Biochemist: The target is a bacterial spermidine synthase.

Target sequence: MRARFEELDWRETPMGELSLRRRVEPSLKVDVYEVKLGDEFLMSSLFTVAEIELARLGLAAATGTGLDVVVGGLGLGYTARAALADERVDRLLVVEALDAVIDWHQRELLPHADELTGDGRTGFVNGDFFALAADPRGFDPATPGRRFDAVLLDVDHSPRHVLHPSHAAFYTPDGLRALAAHLHPGGVFALWSNDPPDEQFTAVLGEVFTDVAAHVVSFPNHLQDRDSSNTVYTARTR

Starting minibinder sequence: GRPLRTFDEDDDEDYDAFLRQEVEQSGAFLERAIRESGARGLRVPQKYVFFFLFILYLYNIQEERVERKRRQ

Computed backbone of the complex, before any changes:
Amino acid sequence: MRARFEELDWRETPMGELSLRRRVEPSLKVDVYEVKLGDEFLMSSLFTVAEIELARLGLAAATGTGLDVVVGGLGLGYTARAALADERVDRLLVVEALDAVIDWHQRELLPHADELTGDGRTGFVNGDFFALAADPRGFDPATPGRRFDAVLLDVDHSPRHVLHPSHAAFYTPDGLRALAAHLHPGGVFALWSNDPPDEQFTAVLGEVFTDVAAHVVSFPNHLQDRDSSNTVYTARTR
Amino acid sequence: GRPLRTFDEDDDEDYDAFLRQEVEQSGAFLERAIRESGARGLRVPQKYVFFFLFILYLYNIQEERVERKRRQ
């Protein structure tokens, strides 16, 4: 019988104590994984529908086969693994700022980590997604100028609620033009947001991309006896 | 660093104390996030709200168990 709570990893960082934890959800008897930094909860496996849908909706907008895909934000791995489920994907590059998060997957501390780290299509880049997006050299340090068929981003809470002030420049026409330069013609940008569709941000996307859509992703929330929703934006380069 | 924490089914009192501390810390975090997000009907990020409700759910279950034991 598994313990009801288990710290899987703990380390001190300059930003505070970082821990990876597993809890048993008492009514459903399922494991919930969580990441805590100081007194803040950064990630949870409690509701994963929108993270999986980010990959599905983004790749559904992509055409062709042999797709090169970037995932911005590894987290607990749901978007990255969902991208690998698409047989059209030839290469997956996962950009994660927190070295510890990559380490947890490589040490198989998370469920199904082997499906990601054991897949020959997967590569990891320990780096700041937003800095790499702004850099003309792009996301792959080993191959400067490499372009991709899709970029799937789940780092900030929303375009208006960024985790760090340095991310704000990305959610502007100039920031998105820099990102678009890393996509092949007809390539897809997809973005997760905690908020409902934002008309101002949709307009910003439209200055740079075509086929802009904001998808409302609904999922059951048994803790509140109602549905909850997130937004996935999709957009295409010319 | 400190040893990794683990709570088995026999650790009810220690786990209850731990959950109480987590609820207090998470509540303060959530209140700060709401306050610092601005006043224009701004929504608390759903990932944090759902996780905070999960921690509250666990805490309420443990408080109910403690209350029943006190009545016996």

Structural biologist: Every structure and outcome here is a computed prediction, not a laboratory measurement.

Biochemist: How does F54I, in the binder's second helix, fare?

Structural biologist: It scores far above the starting design and becomes the running best. Phenylalanine lies against target R23, E25, V32 and L46. Isoleucine keeps E25 and L46 and reaches target L223. Elsewhere, binder K47 trades its salt bridge with target D154 for a hydrogen bond to the backbone of target L42. The gain may reflect how the whole helix settles.

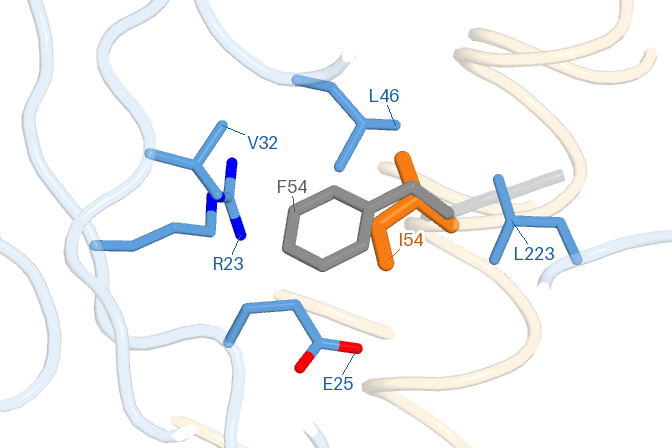
F54I, with the old side chain in gray, the new one in orange, and target R23, E25, V32, L46 and L223 in blue. The close-ups each come from a single predicted structure, whose polar contacts are dashed; the text counts only contacts that most of the models share.

Biochemist: What about adding E22M/Y48M, one substitution in each helix?

Structural biologist: That variant scores below the running best and is dropped. Binder E22 forms salt bridges with target R21, R23 and K36, whereas uncharged methionine only rests against target F41. Binder Y48 hydrogen-bonds to target E40 and H157, which its replacement merely grazes. Either loss of polar pairing could be responsible.

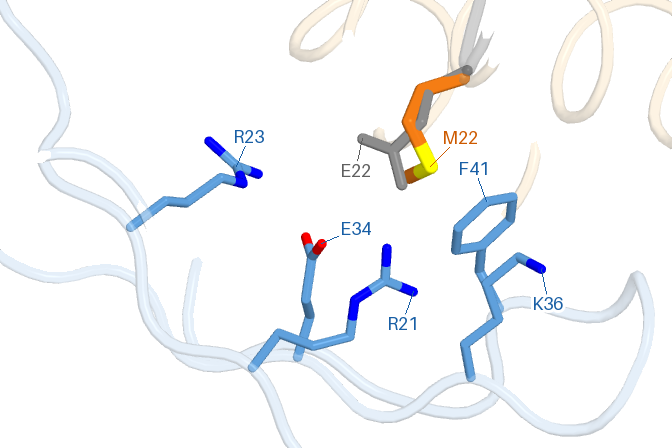
E22M with target R21, R23, E34, K36 and F41.

Biochemist: And F29R, in the first helix?

Structural biologist: It scores far below the running best. Arginine keeps the ring's contacts with target D39 and E40 and adds a salt bridge to E40. However, binder R32 loses its bridge to target D39, and binder L42 leaves target R160 and H161. The new charge pair apparently fails to make up for those losses.

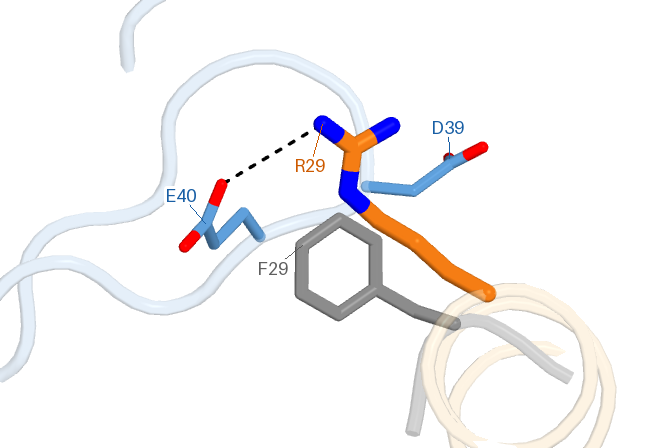
F29R beside target D39 and E40.

Biochemist: What does R5E/F7M do in the binder's N-terminal loop?

Structural biologist: The pair scores far below the running best, and the binder can no longer be placed reliably. Binder R5 makes backbone hydrogen bonds and a salt bridge with target E7, while binder F7 pairs with the backbone of target R4 and F5 and leans on the F5 ring. Glutamate could repel E7 and methionine could fit less snugly, but neither can be singled out.

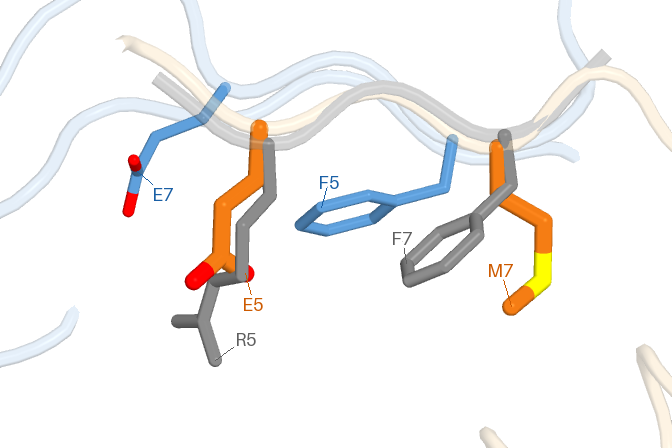
R5E/F7M with target F5 and E7.

Biochemist: In the same loop, how about R2V?

Structural biologist: It scores about level with the running best, so R2 stays. Valine gives up the salt bridge to target E7 but still touches target W10, suggesting that this particular bridge is dispensable.

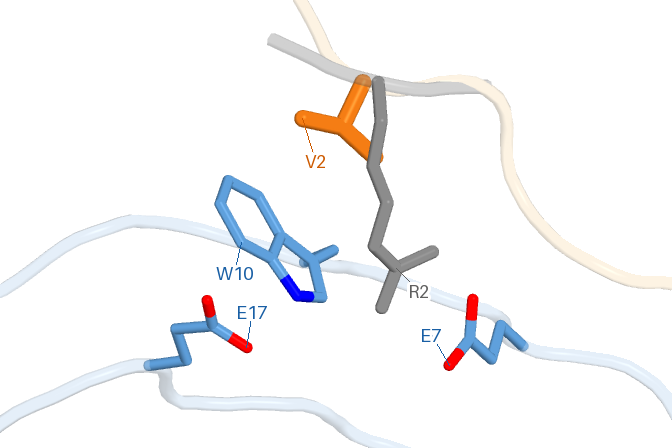
R2V near target E7, W10 and E17.

Biochemist: What happens with Y57I in the second helix?

Structural biologist: This one scores far below the running best. Tyrosine sits against target S27 and hydrogen-bonds to it; isoleucine only brushes target E25. The binder shifts, and its F29 and R32 lose target D39. Tyrosine's reach and polarity may help hold the helix in place.

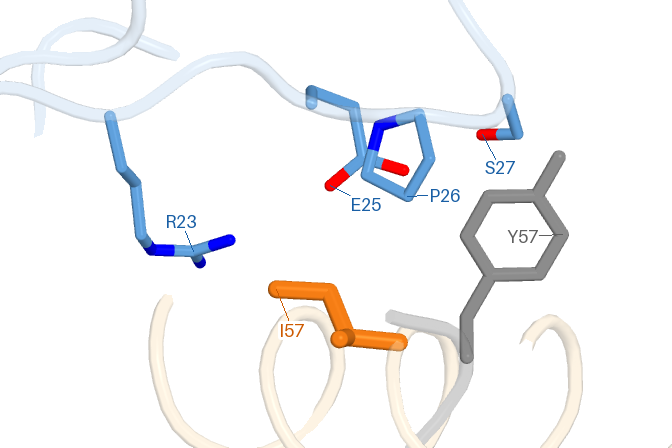
Y57I with target R23, E25, P26 and S27.

Biochemist: And Y15L/Q25M, both in the first helix?

Structural biologist: Together they score far below the running best. Binder Y15 lies against target R4 and F5 and hydrogen-bonds to R23, while binder Q25 hydrogen-bonds to target K36. Both replacements lack those polar groups, which may matter, but the variant's placement is too uncertain to read new contacts.

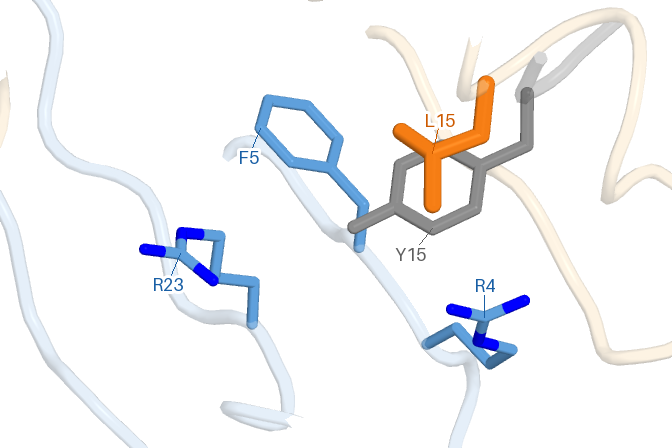
Y15L with target R4, F5 and R23.

Biochemist: How does Q25E/I54Y compare?

Structural biologist: It scores above the running best, and both substitutions carry forward. At binder position 25, glutamate turns the hydrogen bond with target K36 into a salt bridge. At 54, tyrosine keeps isoleucine's contacts, regains target R23 and V32, and hydrogen-bonds to target E34. Its hydroxyl may suit this partly charged site in a way the original phenylalanine cannot, though either substitution could supply the gain.

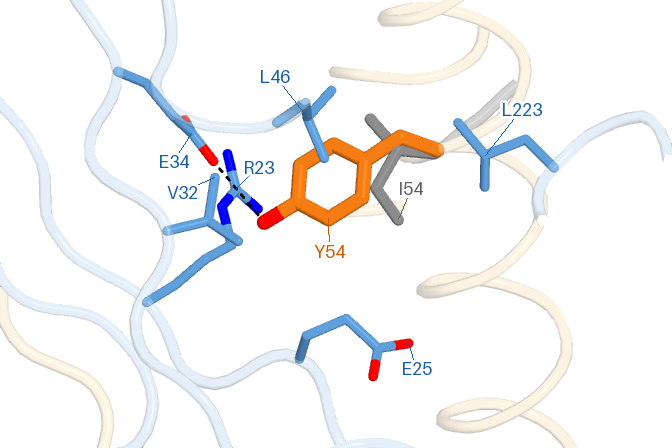
I54Y among target R23, E25, V32, E34, L46 and L223.

Biochemist: On that background, what about L19F/F50M?

Structural biologist: The variant scores far below the new running best. Binder L19, in the first helix, hardly reaches target R23, and phenylalanine there finds no lasting partner. In the second helix, binder F50 nestles against target F47, F219 and S228, while methionine only skims N194, N221 and S228. Lost aromatic packing is the likelier cause, although the substitutions are not separated.

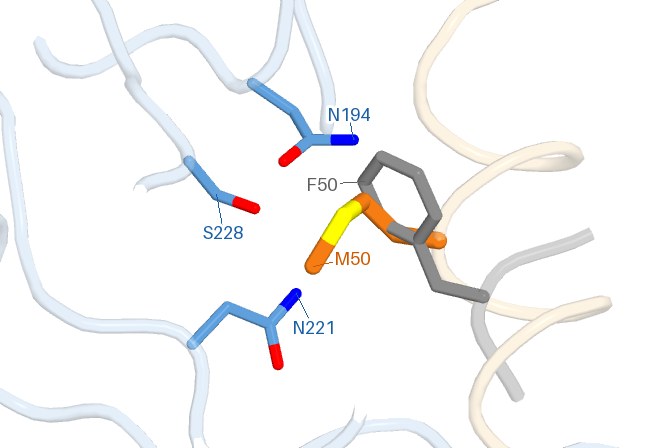
F50M, with the old binder laid onto the new pose, near target N194, N221 and S228.

Biochemist: What comes of D8Y/E9D in the N-terminal loop?

Structural biologist: It scores on a par with the running best and is not kept. Tyrosine gains packing against target A3, while the shorter aspartate loosens the contact with target M1. These changes may cancel, or both may matter little.

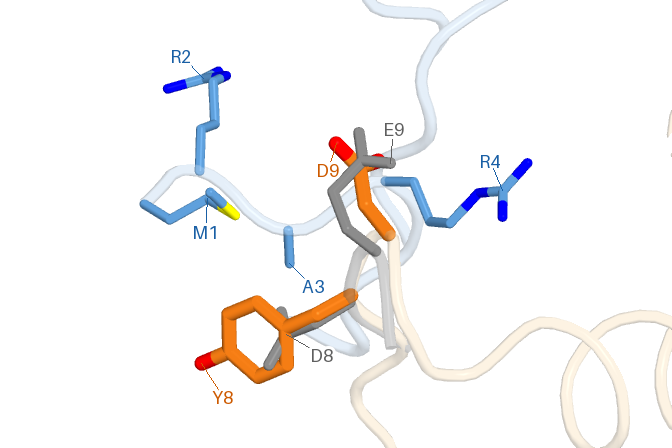
D8Y/E9D with target M1, R2, A3 and R4.

Biochemist: And D11K/L53K?

Structural biologist: That scores far below the running best. Binder D11, in the loop, has only a glancing contact with target R4, and lysine has none that persists. In the second helix, L53 rests against target Q224, which lysine scarcely meets. Lost packing or added positive charge near R4 might contribute, but these small contact changes do not clearly explain so large a drop.

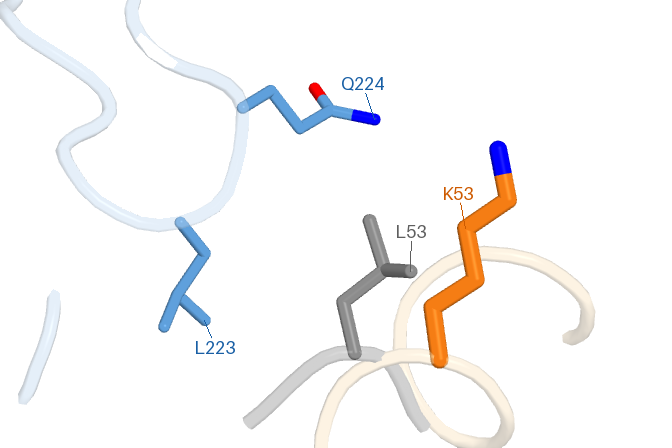
L53K beside target L223 and Q224.

Biochemist: What is the effect of F7Y?

Structural biologist: It scores much the same as the running best, which keeps F7. Tyrosine preserves the backbone hydrogen bonds to target R4 and F5 and the packing against F5, so the extra hydroxyl seems tolerated without adding anything.

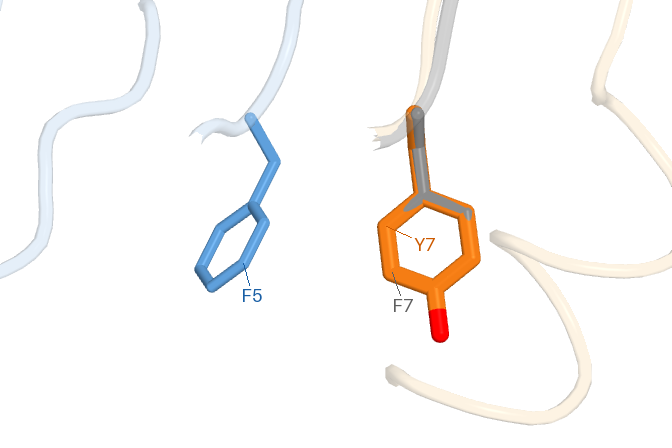
F7Y against target F5.

Biochemist: How about P45K/R65Q?

Structural biologist: The combination scores far below the running best. Just before the second helix, lysine still contacts target H157 and H161, as proline does. Toward that helix's far end, glutamine removes a close approach of like charges with target R4, but also most of the packing there. That packing, or proline's backbone rigidity, could be what is missed.

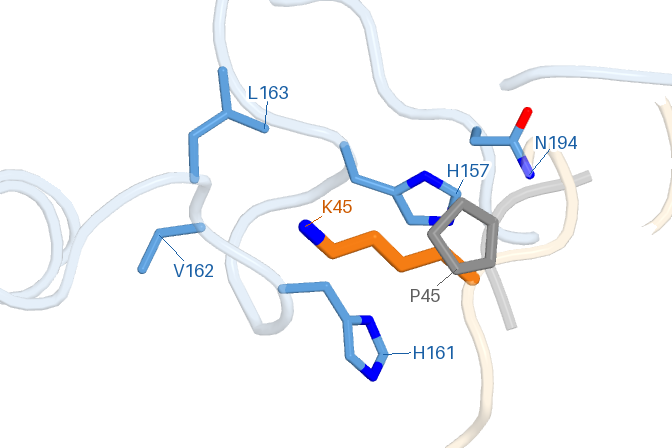
P45K with target H157, H161, V162, L163 and N194.

Biochemist: Where does E22R land?

Structural biologist: It scores far below the running best. Glutamate's salt bridges to target R21 and R23 vanish, and arginine finds no stable contact. Binder Y54 also loses its hydrogen bond to target E34. This basic patch appears to favor an acidic partner, consistent with the earlier variant containing E22M.

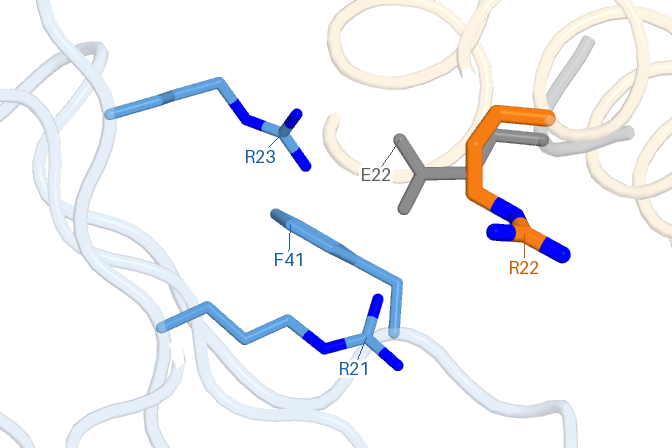
E22R with target R21, R23 and F41.

Biochemist: What about F7W/V44Y, both in loops?

Structural biologist: This pair scores far below the running best. Tryptophan retains the backbone pairing and the contact with target F5. Binder position 44 swaps a faint contact with target N194 for one with H161, while nearby binder L42 loses target R160 and H161. A bulky tyrosine may disturb the loop between the helices, but tryptophan could contribute too.

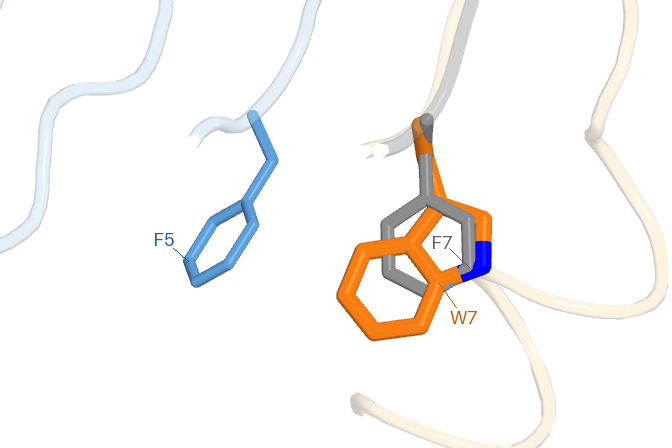
F7W against target F5.

Biochemist: And R5S?

Structural biologist: Serine scores far below the running best. It keeps the backbone hydrogen bonds to target E7 but loses arginine's packing and salt bridge there. Backbone pairing alone seems insufficient, which also fits the variant containing R5E.

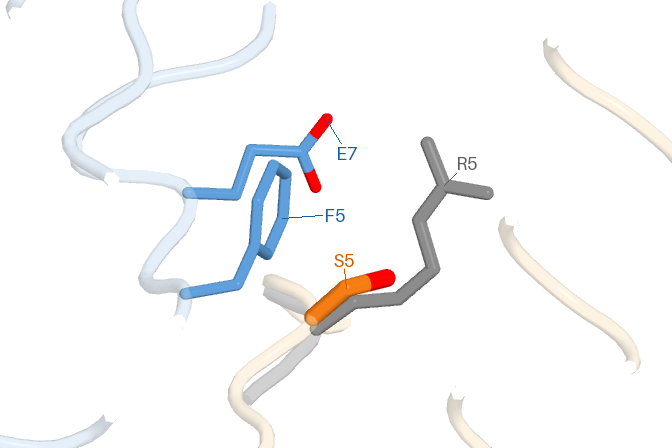
R5S with target F5 and E7.

Biochemist: Which design is best overall?

Structural biologist: The one carrying Q25E/F54Y relative to the start. It scores far above the starting design, with a confidently predicted interface.

Its sequence: GRPLRTFDEDDDEDYDAFLRQEVEESGAFLERAIRESGARGLRVPQKYVFFFLYILYLYNIQEERVERKRRQ

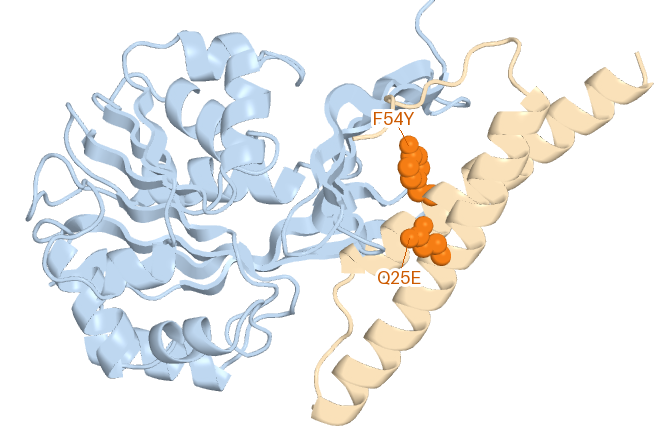
The final complex, with the target pale blue, the binder pale orange and the Q25E/F54Y side chains as orange spheres.

Biochemist: So what does this target want from a binder?

Structural biologist: The predictions favor an N-terminal loop that pairs with the target strand running from R4 to E7, with arginine at binder position 5 and phenylalanine or tyrosine at 7. Binder positions 2, 8 and 9 look more forgiving.

In the first helix, they favor glutamate at 22 facing target R21 and R23, and phenylalanine over arginine at 29. Glutamate at 25, facing target K36, is supported only together with tyrosine at 54.

In the second helix, they favor isoleucine or that tyrosine over phenylalanine at 54, tyrosine at 57 to reach target S27, and probably an aromatic ring at 50 against target F47 and F219. Paired substitutions also suggest, less firmly, keeping binder Y15, V44, P45, Y48, L53 and R65.

The changes they disfavor are reversing the charge at 22, replacing the long side chains at 5 or 57 with short ones, and adding a salt bridge at the expense of neighboring contacts.